Student: The target is a DUF6883 domain-containing protein from Rubrobacteraceae: MSTPGNPKPLPPAGWFASGEIDRRKFDEYLLSPTHPEGKHKLRLWESIFGIGVGNGARLEQLIRNQVGGGVVSERAPREDTRRFGVLIEDFEGPSGRGPVLTAWASDHGDYRELKPRLVTALPVVK

The starting minibinder is: QALSPKEAKEDRDAIVFLYEMMKARGVELSPRQEEFIRVYREGNFEENGGVEPPKEAREAVRRLFAQ

Where do they meet?

Tutor: The binder's first helix lies across target strands bearing Leu101, Ala103, Val119 and Leu122. Around this hydrophobic patch are the target's Tyr29, Glu37, His40, Lys41 and several arginines. All structures and binding changes here are computed, with no measurement to confirm them.

Student: What does D13S do?

Tutor: Predicted affinity is about unchanged. Binder Asp13 forms salt bridges with target Arg75 and Arg83; serine hydrogen-bonds to Arg75 instead, which may compensate. The parent, our best design so far, stays.

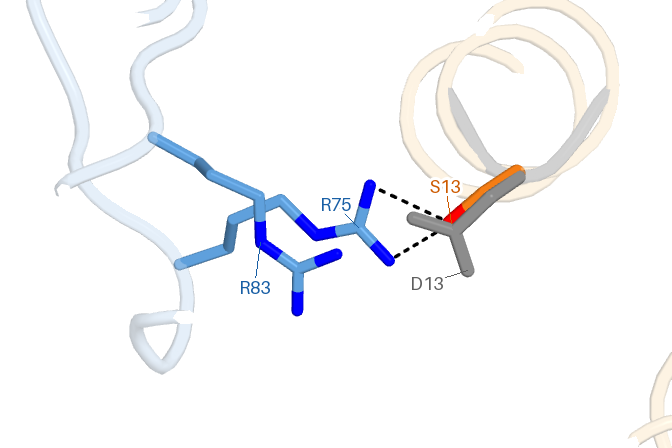
D13S near target Arg75 and Arg83, with the old side chain gray, the new one orange and target residues blue. In every panel, a dashed line is a polar contact in that particular model; the text follows the consensus of the predictions, so the two can differ.

Student: And R12D, I15L and F65Y together?

Tutor: They are computed to be unfavorable. In the parent, Arg12 and Phe65 contact target Glu37, and Ile15 rests on target Leu122. Asp12 might repel Glu37, but with no reliable pose and three edits, the cause is uncertain.

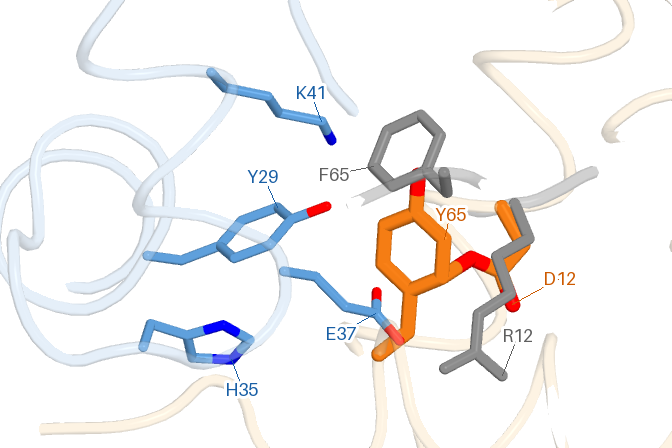
F65Y and R12D overlaid on the parent's pose, near target Tyr29, Glu37 and Lys41.

Student: What about A2S with F65Q?

Tutor: The pair is predicted to be tolerated but is not kept. Binder residue 2 only grazes target Arg24 and Glu28 either way. Gln65 gives up the phenylalanine's contact with target Glu37, suggesting that it contributes little.

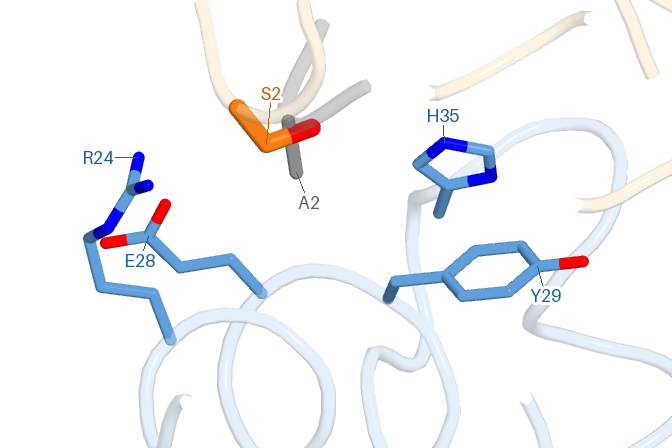
A2S near target Arg24, Glu28 and His35.

Student: How does D11R fare?

Tutor: Predicted affinity is higher, and this becomes the parent. Asp11, in the first helix, hydrogen-bonds to target Tyr29 and Thr120 and pairs with Lys41. Arginine loses those bonds but stays against Tyr29, while binder Ile15, Met22 and Arg32 gain contacts with target Tyr29, Leu122 and His40, respectively. The helix may simply sit better.

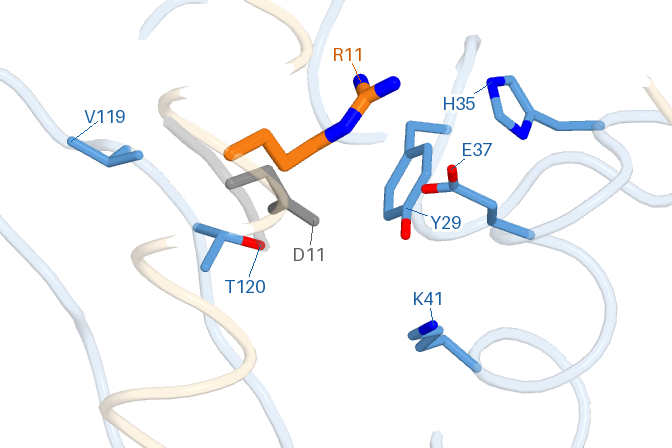
D11R among target Tyr29, Glu37, Lys41 and Thr120.

Student: What happens with Q1L and A66E?

Tutor: The modelled interaction holds level, so the parent stays. At the binder's N-terminus, leucine replaces a hydrogen bond to target Arg24 with packing and keeps the backbone bond to target Glu28. Ala66 only brushes target Pro36, and glutamate finds no lasting partner.

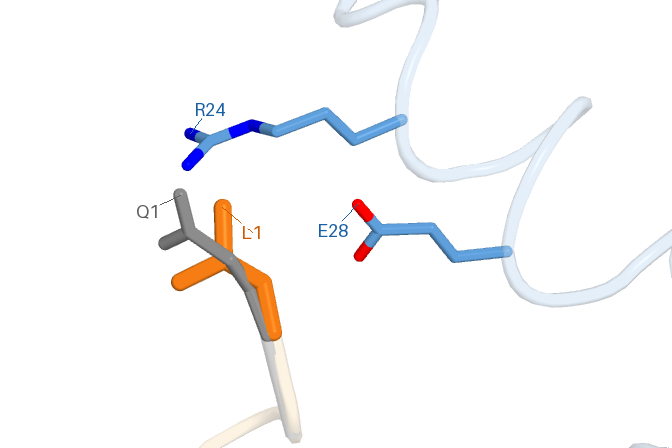
Q1L beside target Arg24 and Glu28.

Student: And E10A, L18Y and Y19H?

Tutor: They are predicted to be severely damaging. In the parent, Glu10 pairs with target Arg117, Leu18 nestles among target Leu101, Thr102, Ala103 and Leu122, and Tyr19 leans on Leu122. Alanine cannot form that salt bridge and tyrosine may crowd the patch, but no dependable pose emerges and no edit can be singled out.

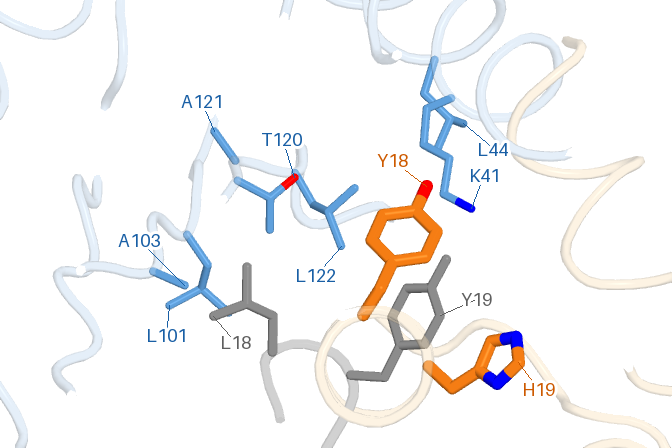
L18Y and Y19H overlaid on the parent's pose, near target Leu101, Ala103 and Leu122.

Student: What does E47D do?

Tutor: The calculation is indifferent, and the edit is dropped. Neither acid in this binder loop makes a persistent target contact.

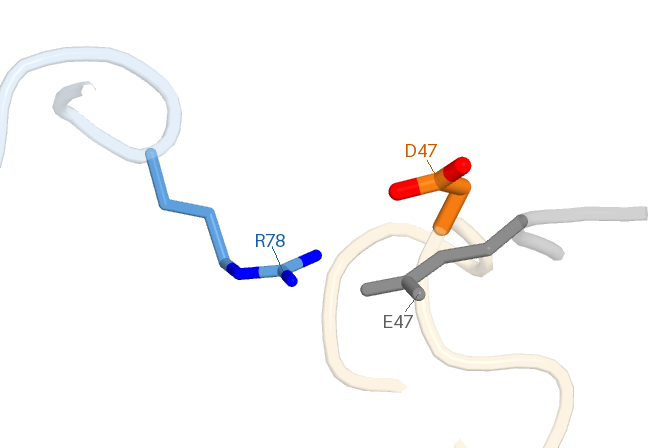
E47D near target Arg78, with the old binder overlaid on the new pose.

Student: How about F65H with Q67N?

Tutor: The modelled interaction gets stronger, and both are kept. At the binder's C-terminal end, Phe65 skims target Pro36 and Glu37, and Gln67 skims Pro36 and Lys39. Neither replacement holds a steady contact in this model, so the contacts leave the gain unexplained.

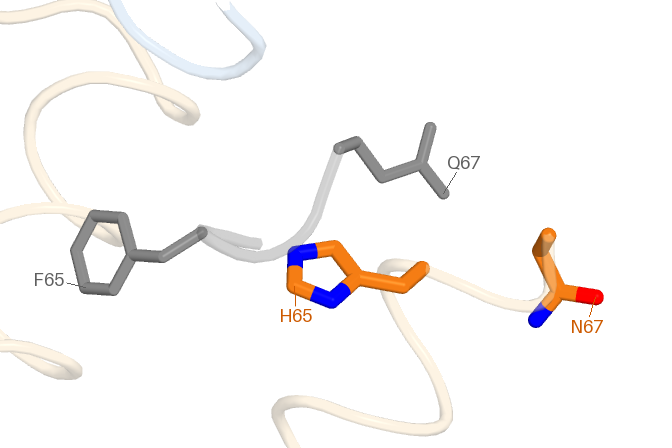
Q67N and F65H, with the old binder overlaid on the new pose.

Student: And K9L, E46W and E47D?

Tutor: The set is favored by the calculation and becomes the parent. Leu9 removes a positive charge near target Arg78. In the binder loop, Trp46 trades a salt bridge with Arg78 for packing and a backbone hydrogen bond, while Asp47 now touches Arg78 and pairs with target Arg83. Less repulsion and an aromatic face against arginine could both help. E47D was neutral alone, so any benefit from it probably depends on the other changes.

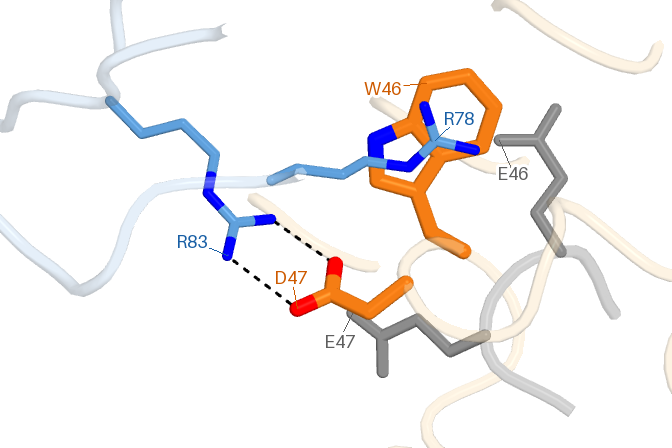
E46W and E47D near target Arg78 and Arg83, with the old binder overlaid on the new pose.

Student: What about E42R with H65F?

Tutor: Predicted affinity is much lower. In the current parent, His65 does engage the target, contacting Glu37 and His40 and hydrogen-bonding to Lys41. Phenylalanine keeps the His40 contacts but cannot make that side-chain bond. Binder residue 42 stays off the interface, although the binder's Asp47 loses its salt bridge to target Arg83.

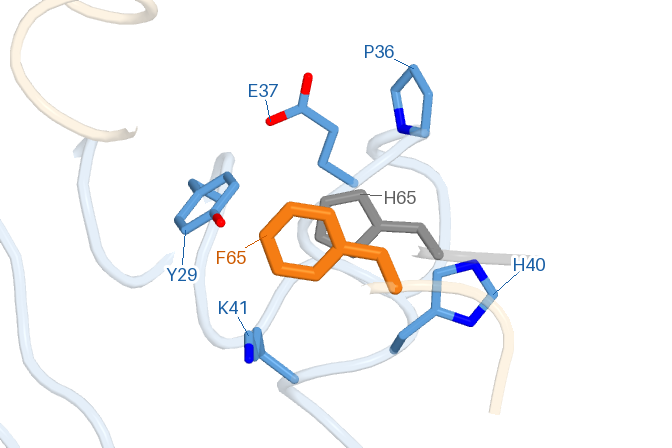
H65F beside target Glu37, His40 and Lys41.

Student: And E28R with H65F?

Tutor: This design is disfavored by the calculation. Phe65 lies against target Glu37, His40 and Lys41, again without histidine's hydrogen bond to Lys41. Binder residue 28 has no stable partner before or after.

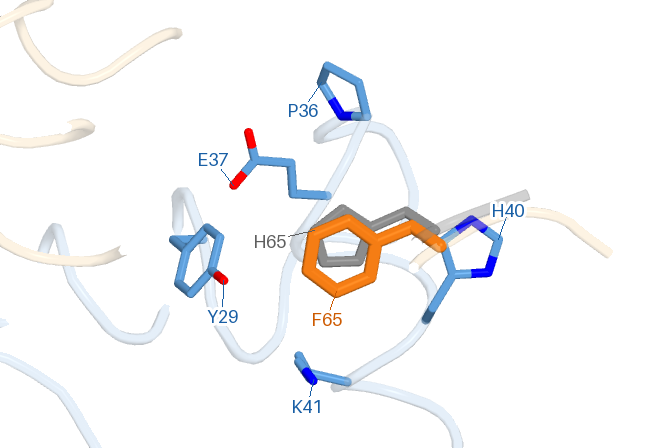
H65F near target Pro36, Glu37, His40 and Lys41.

Student: What does H65F do alone?

Tutor: The modelled interaction gets far weaker. Phenylalanine retains none of histidine's contacts here, and binder Leu3 comes away from target Arg24 and Lys25. This suggests that the charged patch around target Glu37 and Lys41 prefers a polar ring.

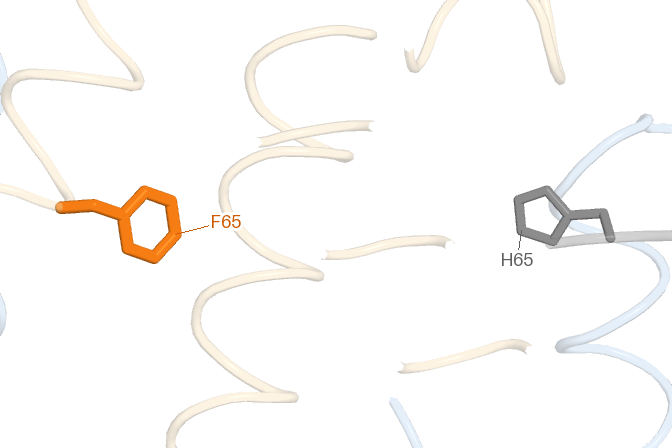
H65F, with the old binder overlaid on the new pose.

Student: And E28R alone?

Tutor: It is computed to be unfavorable. The binder's loop glutamate has no steady contact; arginine grazes target Lys126, and binder Glu7 loses its salt bridge to target Arg24. Added positive charge may suit this basic surface poorly. The penalties are not additive, since E28R with H65F fares better than H65F alone.

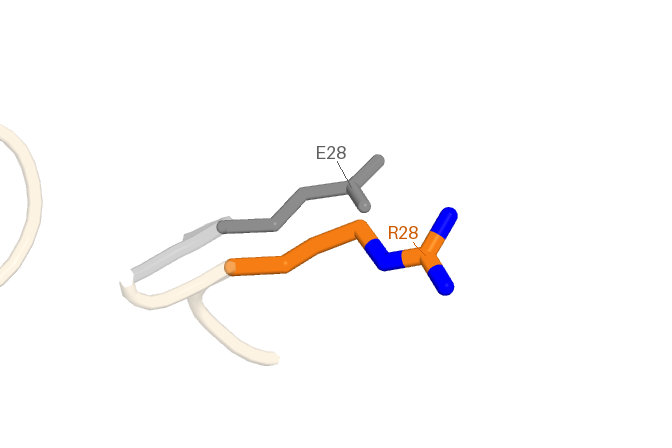
E28R on the binder, with no target residue close enough to draw.

Student: How do D13N and F17Y fare?

Tutor: Predicted affinity is far lower, and the pose is uncertain. Asn13 lacks the charge that pairs with target Arg75 and Arg83, while Tyr17 adds a hydroxyl where phenylalanine meets target Arg75 and Gly85. Serine at 13 was tolerated earlier, so the hydroxyl is suspect, though it is never tried alone.

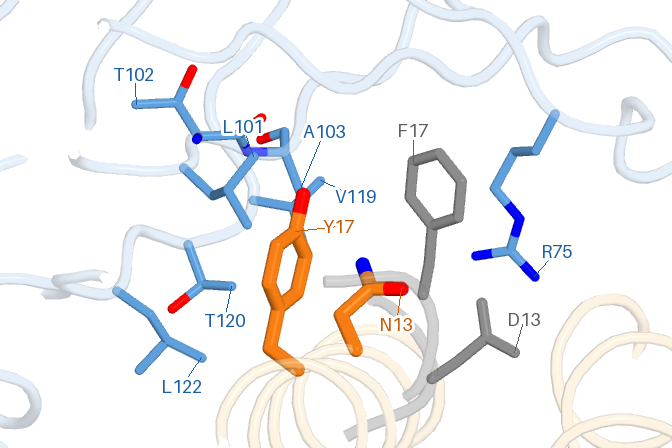
F17Y and D13N overlaid on the parent's pose, near target Arg75, Leu101 and Ala103.

Student: What about E28R, V51E and H65F?

Tutor: The calculation strongly disfavors them. Binder residues 28 and 51 make no lasting target contact, while Phe65 loses histidine's contact with target Glu37 and hydrogen bond to Lys41. Two of these edits are already unfavorable alone, leaving V51E's share unclear.

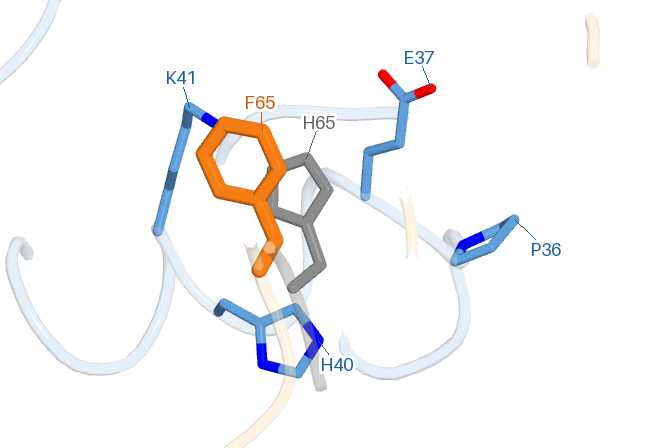
H65F facing target Pro36, Glu37, His40 and Lys41.

Student: And W46F with V61F?

Tutor: They are predicted to be very damaging. Phe46 loses tryptophan's hold on target Arg78, and Phe61, in the third helix, loses valine's contact with target Glu37. The binder's N-terminus also loosens. The smaller ring may fall short, or the bulkier residue 61 may shift the helix.

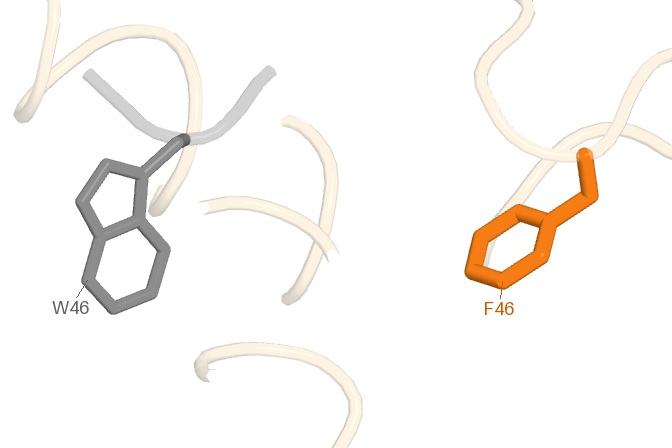
W46F, with the old binder overlaid on the new pose.

Student: What does E42R do alone?

Tutor: Predicted affinity is lower. Neither side chain at this second-helix position contacts the target steadily, yet binder residues 1 to 3 lose contacts with target Arg24. The effect looks indirect, perhaps through overall charge.

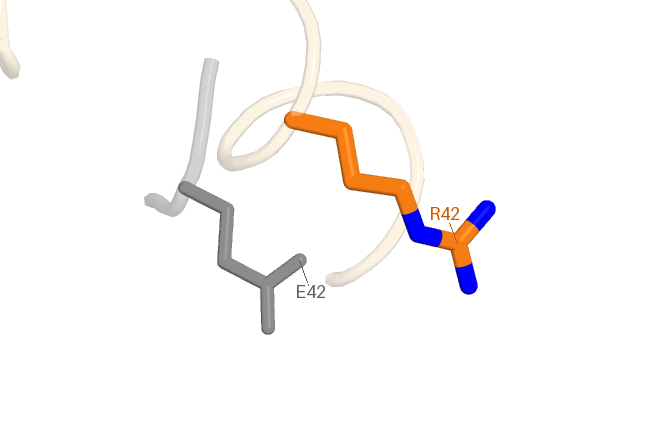
E42R on the binder, with no target residue close enough to draw.

Student: Which design is best overall?

Tutor: The one carrying K9L, D11R, E46W, E47D, F65H and Q67N, with a confidently modelled interface and predicted affinity far above the start: QALSPKEALERRDAIVFLYEMMKARGVELSPRQEEFIRVYREGNFWDNGGVEPPKEAREAVRRLHAN

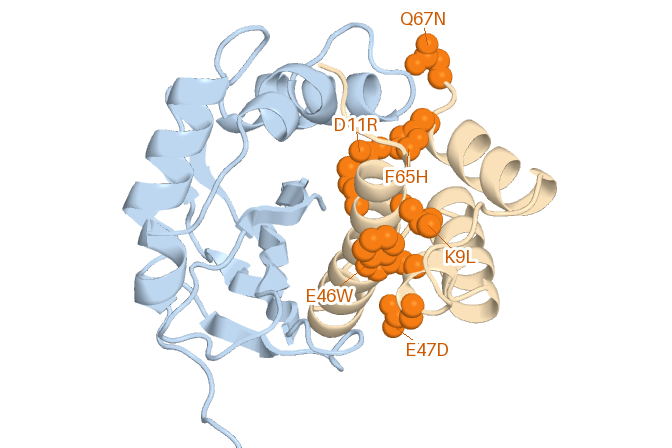
The final complex, with the target pale blue, the binder pale orange and changed side chains as orange spheres.

Student: So what does this target want?

Tutor: The predictions favor a hydrophobic first-helix face, with binder Ala14, Phe17, Leu18, Tyr19, Met21 and Met22 covering the target strands. Around it, binder Glu7, Glu10, Asp13 and Asp47 meet target arginines, although serine also serves at 13, and binder Arg25 meets target Glu89.

They favor arginine at binder position 11, which in the final model contacts target Tyr29 and joins binder Arg12 in pairing with Glu37. Histidine at 65, beside target His40 and Lys41, has direct support; tryptophan at 46 against target Arg78, with an uncharged residue 9, is supported only in combination.

They argue against phenylalanine at 65 and arginine at 28 or 42. Less certainly, they disfavor an acid at 12, tyrosine at 17 or 18, and phenylalanine at 46 or 61.